# Nanobody mutations against an Acinetobacter WYL domain-containing protein

The target was a WYL domain-containing protein from Acinetobacter, possibly a single domain of it.

Target sequence: MNLRIGLVRKKKEIVLSVQHQAAEHFEQRQLFSEQKIMKKNDDGSLIISSRIAHQDQIKSLIRFWIPHVKVISPIELQQSVESDLKSYLEI

Starting nanobody, numbered sequentially rather than by an antibody scheme: QVQLVESGGGLVQAGGSLRLSCAASGIIFSISNMAWYRQDPGKQRALVARIFDTGITEYDDSVKGRFTISRDNAKNTVHLQMNSLKPEDTAVYYCNADSWRDDDDYWGQGTQVTVSS

Co-folded model of the target and the binder:
């Protein structure tokens, strides 16, 4: 069942960039659900994926790791995070 | 109405190349993740390659270095360049699309790839 009806939800894959300053944390623990390291770059940064069921909660996890984590995909999620940060700075 | 139409499959000798194409209509292509899956008889579909909305790619280990996924957002197409083909690459290949907005993903009807030894 691929609809958000009842108790079953289709998981969505997101892709994150993790700067070298935070990379060890992601190498030592699974911090995002179904986390997988897709690539380790020469500068020590990571590209990781995560499959998530609760799209409404993911921004809180991402914000915890700012400025060291950015959303590579989907672009709409990164834009939503950026919008929240801009609004915060205008308080 | 969503349509994903695969083409480019066929019979090829081991070591040869094929280029699969998938034309998409009825979706917002630029925000969709596009992928190629394969299906062997009696088995579930397995990811071969994915290209995300922003262009980042992901490959099954068995095809890394031999296959390249690419997308053309102007033409609403995704491609799989399949080089150095092996008999074990023989399968039906399916184009897949999904997006952050939709709970459902979409599938093409498949194209047969047969690699002879």

Every structure here, and every gain, loss or tie in binding, is a computational estimate rather than a measurement.

## 1. Asp53Phe

The Asp53Phe variant showed greatly reduced predicted binding compared with the starting design. In the binder's CDR2, Asp53 had hydrogen-bonded to the target's Ser73 and the backbone of Ile75 while resting against Pro74. Phenylalanine is bulkier and cannot make those bonds, which may be why no reliable binding pose emerged.

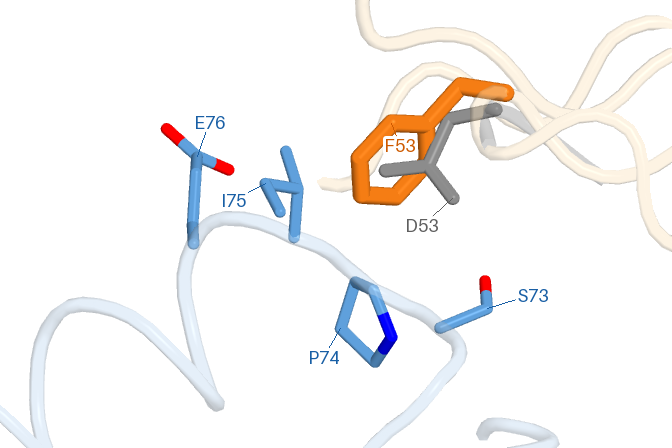
Asp53Phe overlaid on the earlier pose near Ser73, Pro74 and Ile75, with the old side chain gray, the new one orange and target residues blue. Each close-up shows one of several predicted models, with close polar atoms joined by dashes; a bond that most other predictions lack is treated as absent in the text.

## 2. Ile28Thr

Variant Ile28Thr behaved as an improved binder in the predictions and became the current lead. This CDR1 position made no consistent contact with the target as either isoleucine or the smaller, polar threonine, so the contacts did not explain the gain.

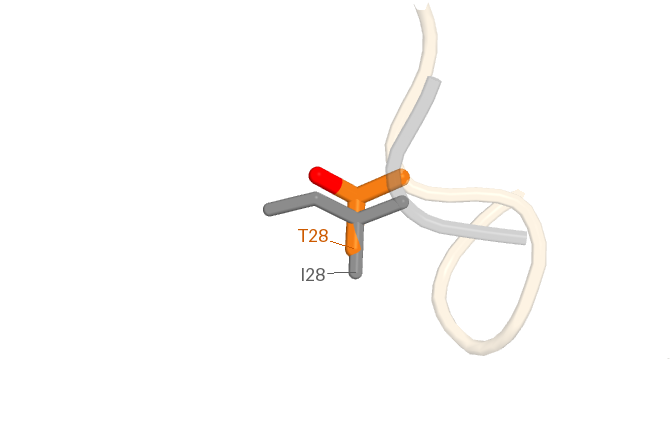
Ile28Thr, with no target residue close enough to be drawn.

## 3. Asp102Ser

For the Asp102Ser variant, predicted affinity held roughly steady, and the current lead was kept. This CDR3 residue hydrogen-bonded to the target's Lys12 through its backbone. Serine preserved that bond and added another to the same lysine, suggesting that the negative charge here was dispensable.

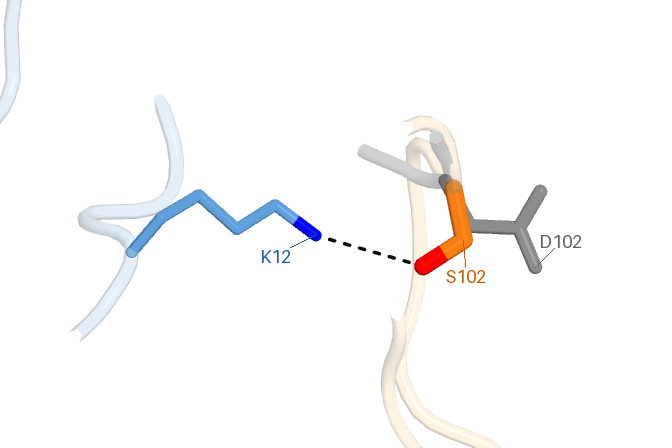
Asp102Ser beside target Lys12.

## 4. Arg50Val, Asp53Glu and Asp98Leu

The Arg50Val/Asp53Glu/Asp98Leu variant showed far weaker predicted binding than the current lead, and it could not be placed confidently on the target. In the lead, Arg50 in CDR2 formed a salt bridge with target Glu13, and Asp98 in CDR3 formed one with target Lys12. Hydrophobic replacements cannot supply either, and the longer glutamate may have fitted Asp53's hydrogen-bonding site poorly. The individual effects could not be separated.

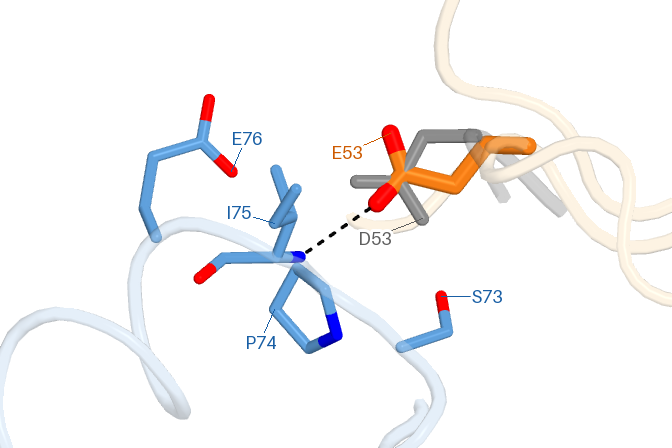
Asp53Glu near target Ser73, Pro74 and Ile75.

## 5. Asp105Tyr

Variant Asp105Tyr was predicted to be a weaker binder than the current lead. In CDR3, Asp105 had both lain against the target's Lys10 and formed a salt bridge with it. Tyrosine kept the packing but gave up the charge pairing, a likely cause of the decline. The binder's Arg101 also stopped packing against target Glu76.

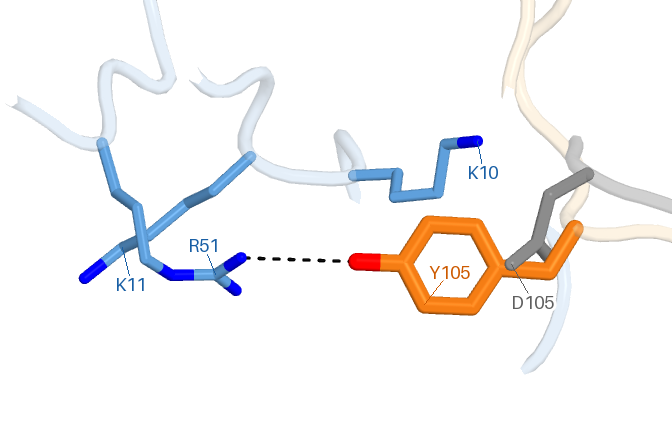
Asp105Tyr with target Lys10, Lys11 and Arg51.

## 6. Phe52Ile

For the Phe52Ile variant, predicted affinity fell sharply, and no dependable pose was found. The ring of Phe52 in CDR2 had covered Glu13, Val15 and Ser73 on the target's strands. Isoleucine is also hydrophobic, so the loss suggested that the size and flat shape of the ring mattered.

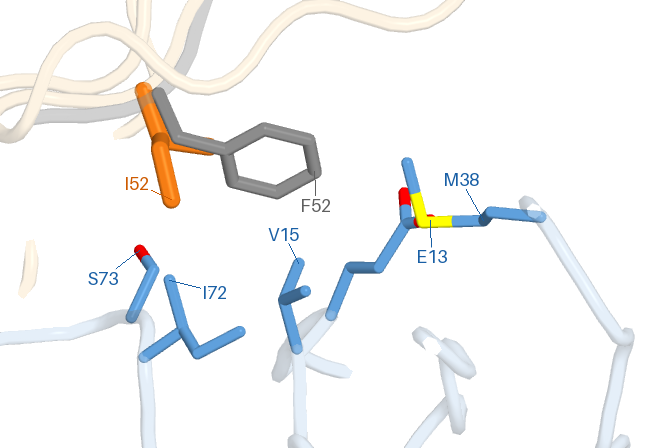
Phe52Ile overlaid on the earlier pose near target Glu13, Val15 and Ser73.

## 7. Phe52Tyr, Asp98Glu and Asp102Ala

The Phe52Tyr/Asp98Glu/Asp102Ala variant showed a large drop in predicted binding against the current lead. Tyr52 covered the same target residues as phenylalanine, and Ala102 retained the backbone bond to target Lys12. Glu98, however, lost the salt bridge to Lys12 and only grazed target Lys10 and Glu13. That was the clearest change in contacts, though the tyrosine hydroxyl or the alanine could also have contributed.

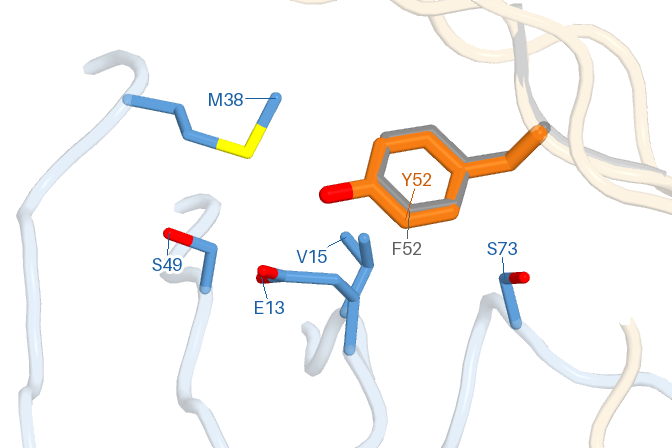
Phe52Tyr among target Glu13, Val15, Met38, Ser49 and Ser73.

## 8. Asp105Asn

Variant Asp105Asn behaved as a poorer binder than the current lead in the modelling. Asparagine is close to aspartate in shape but neutral, and the salt bridge with target Lys10 became a hydrogen bond. The binder's Arg101 again lost its packing on target Glu76. Since both a large and a similar-sized neutral replacement fell short, the charge at position 105 probably mattered.

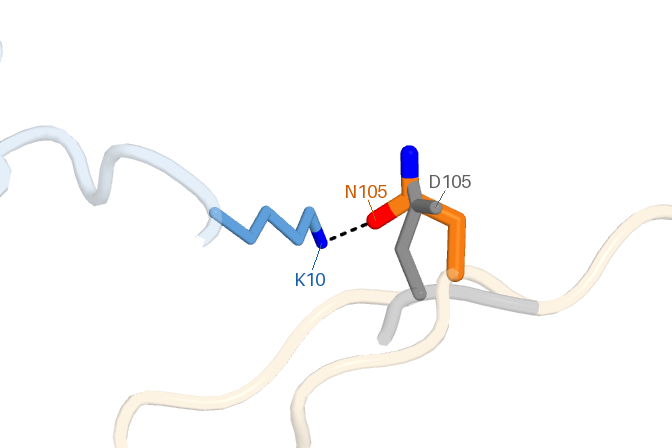
Asp105Asn beside target Lys10.

## 9. Ser99Trp, Asp104Ala and Asp105Trp

For the Ser99Trp/Asp104Ala/Asp105Trp variant, computed affinity declined steeply from the current lead, with no trustworthy pose. Ser99 had made a backbone hydrogen bond to target Lys12, while Asp104 had no lasting contact. Removing Asp105's charge fitted the earlier losses there, and the added tryptophans may have crowded CDR3, but no mutation could be singled out.

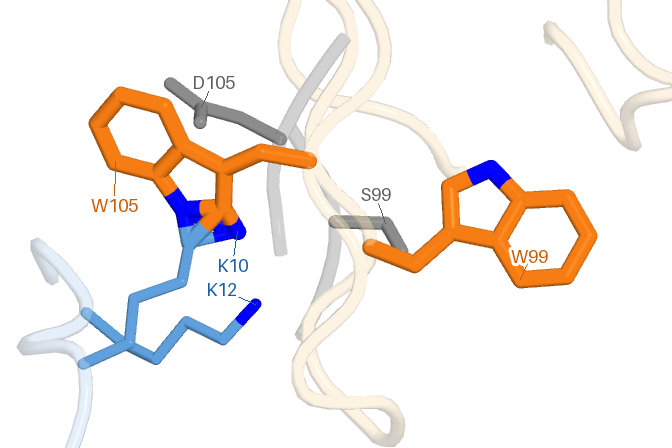
Asp105Trp and Ser99Trp near target Lys10 and Lys12.

## 10. Phe52Tyr, Thr57Ser and Asp98Glu

The Phe52Tyr/Thr57Ser/Asp98Glu variant showed much weaker predicted binding than the current lead. Tyr52 kept its packing and this time hydrogen-bonded to target Glu13. Position 57 in CDR2 only brushed target Met38 before and after, and Glu98 again missed the salt bridge to target Lys12. Variants 7 and 10 shared Phe52Tyr and Asp98Glu, which cast suspicion on that pair without distinguishing between them.

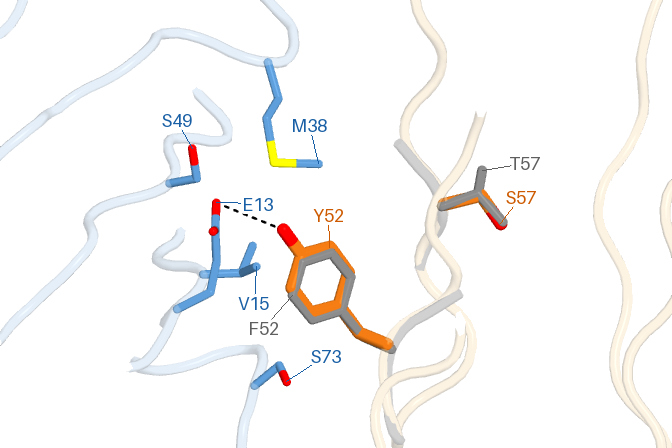
Phe52Tyr and Thr57Ser near target Glu13, Val15, Met38 and Ser73.

## 11. Asn33Glu

Variant Asn33Glu was modelled as a weaker binder than the current lead. Asn33 in CDR1 had made only glancing contact with target Glu13 and Ser73. Glutamate stayed near Glu13, where like charges may have repelled. CDR2 contacts shifted too: Asp53 gained packing on target Ile75, and Thr54 traded its hydrogen bond to the target's Ile72 backbone for one to Ser73.

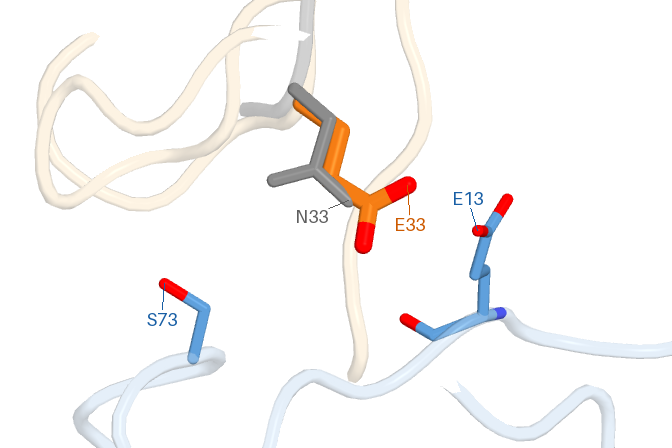
Asn33Glu near target Glu13 and Ser73.

## 12. Asp53Pro

For the Asp53Pro variant, predicted affinity dropped far below that of the current lead, and the pose became uncertain. Proline cannot reproduce aspartate's bonds to target Ser73 and the Ile75 backbone, and it restricts the loop's shape. Together with Asp53Phe, this suggested that the site needed a polar group as well as a suitable size.

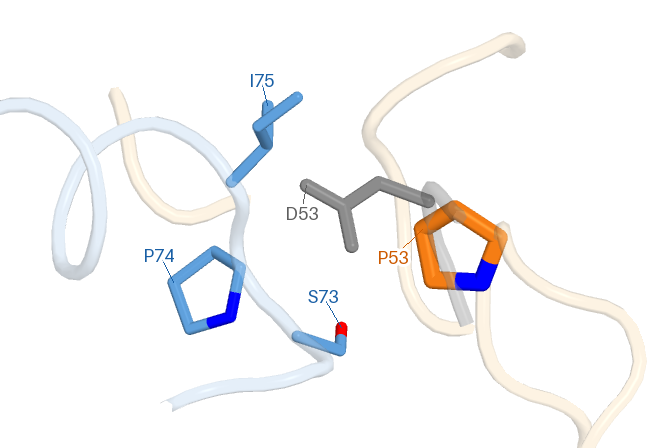
Asp53Pro beside target Ser73, Pro74 and Ile75.

## 13. Phe52Lys

The Phe52Lys variant showed severely reduced predicted binding and gave no convincing pose. Lysine could in principle pair with target Glu13, but its flexible, charged chain was probably a poor substitute for a ring lying across Glu13, Val15 and Ser73.

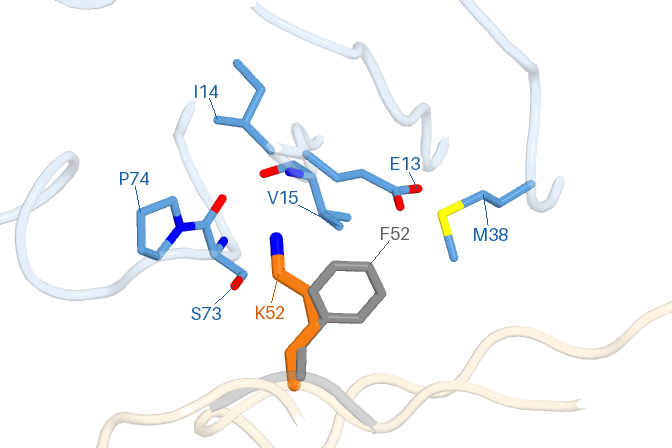
Phe52Lys overlaid on the earlier pose near target Glu13, Val15 and Ser73.

## 14. Arg50Lys, Asp53Phe and Glu58Ile

Variant Arg50Lys/Asp53Phe/Glu58Ile behaved as a much poorer binder than the current lead in the predictions, with no reliable pose. Lys50 kept the positive charge that had paired with target Glu13, and the Glu58Ile mutation in CDR2 removed a negative charge close to that glutamate. Asp53Phe had already caused a similar collapse alone, so little could be learned about the other two.

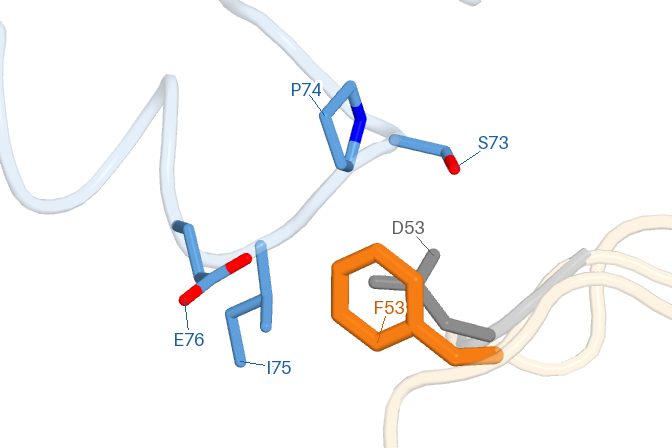
Asp53Phe overlaid on the earlier pose near target Ser73, Pro74 and Ile75.

## 15. Trp100Leu

For the Trp100Leu variant, predicted affinity fell heavily relative to the current lead. Trp100 in CDR3 had nestled among the target's Lys12, Ile14, Gln55, Ile58, Pro74 and Leu77. Leucine reached only Lys12 and Pro74, apparently too small to fill this largely hydrophobic site. The binder's Ile31 gained packing on target Glu76 while Arg101 lost it.

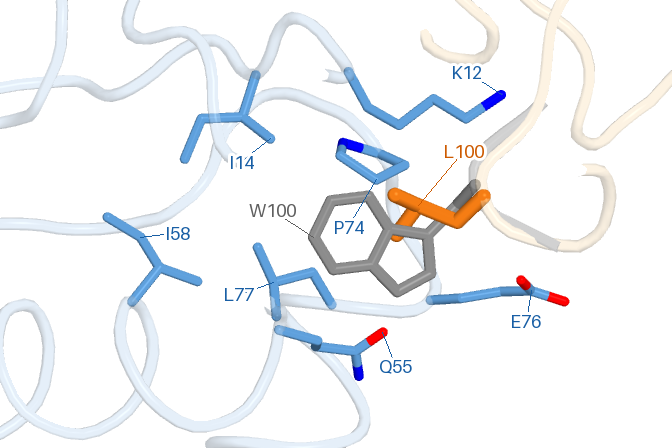
Trp100Leu among target Lys12, Ile14, Gln55, Ile58, Pro74 and Leu77.

## 16. Glu58Lys

The Glu58Lys variant showed improved predicted binding and became the current lead, carrying Ile28Thr with it. The binder's Glu58 had sat close to the like-charged target Glu13. Lysine formed a salt bridge there and packed against target Met38, so replacing repulsion with attraction was the likely benefit. The salt bridge from Asp98 to target Lys12 disappeared, indicating that it was not essential in this setting.

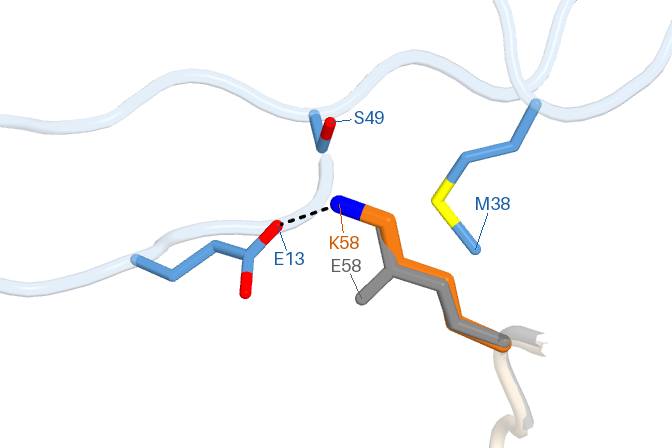
Glu58Lys near target Glu13, Met38 and Ser49.

## 17. Ile31Lys, Thr54Ala and Arg101Thr

Variant Ile31Lys/Thr54Ala/Arg101Thr behaved as a stronger predicted binder than the current lead and replaced it. The salt bridge to Glu76, on a target helix, moved from CDR3 to CDR1. Lys31 packed and paired with this glutamate, which Ile31 had hardly reached, while Thr101 kept only a faint contact.

In CDR2, Ala54 gave up threonine's hydrogen bond to the target's Ile72 backbone but packed against Ile72 and Ile75, and Asp53 gained packing on Ile75. Either rearrangement could have helped, and none of these mutations was tried alone.

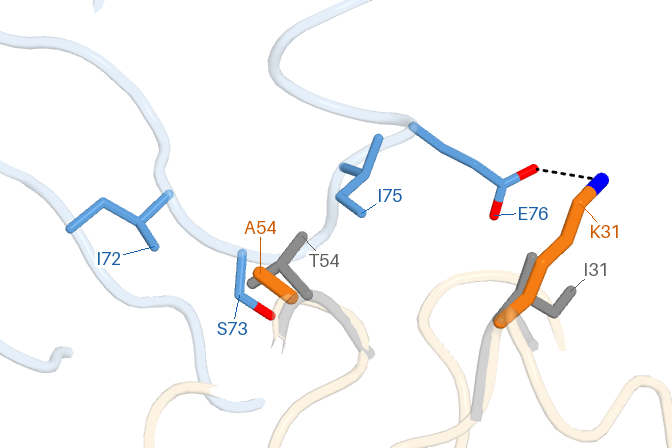
Thr54Ala and Ile31Lys near target Ile72, Ser73, Ile75 and Glu76.

## What the predictions favored

Variant 17 was the best design overall, combining Ile28Thr, Ile31Lys, Thr54Ala, Glu58Lys and Arg101Thr. Its interface was modelled with confidence, and its predicted binding was far better than that of the starting nanobody.

Final sequence: QVQLVESGGGLVQAGGSLRLSCAASGITFSKSNMAWYRQDPGKQRALVARIFDAGITKYDDSVKGRFTISRDNAKNTVHLQMNSLKPEDTAVYYCNADSWTDDDDYWGQGTQVTVSS

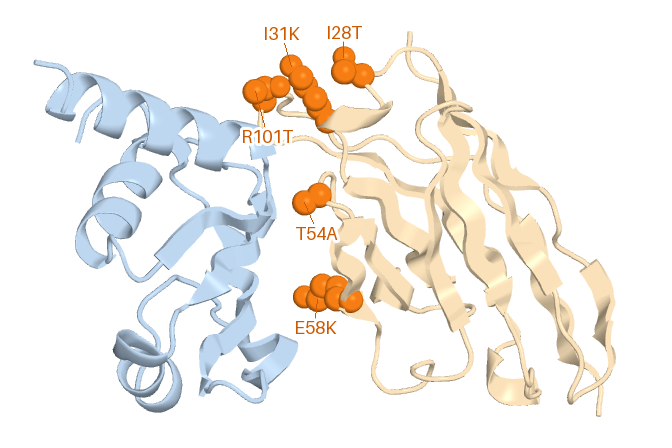
The final complex, with the target pale blue, the binder pale orange and the side chains that differ from the start as orange spheres.

The predictions favored a core of binder Trp100 filling the site around target Ile14, Ile58, Pro74 and Leu77, Phe52 lying across target Glu13, Val15 and Ser73, and Asp53 hydrogen-bonding to target Ser73 and the Ile75 backbone. In the final model, binder Ala54 and Ile56 added hydrophobic packing around target Ile72, and the backbones of residues 99 and 102 held target Lys12.

Around that core, they favored complementary charges: binder Arg50 and Lys58 facing target Glu13, Asp105 facing target Lys10, and a positive partner for target Glu76, finally supplied by Lys31. Position 102 tolerated serine, and threonine helped at position 28 for reasons the contacts did not reveal.

They disfavored replacing the rings at binder positions 52 and 100 with aliphatic or, at 52, charged side chains, losing the polar group at 53, neutralizing 105, and placing acidic residues near target Glu13.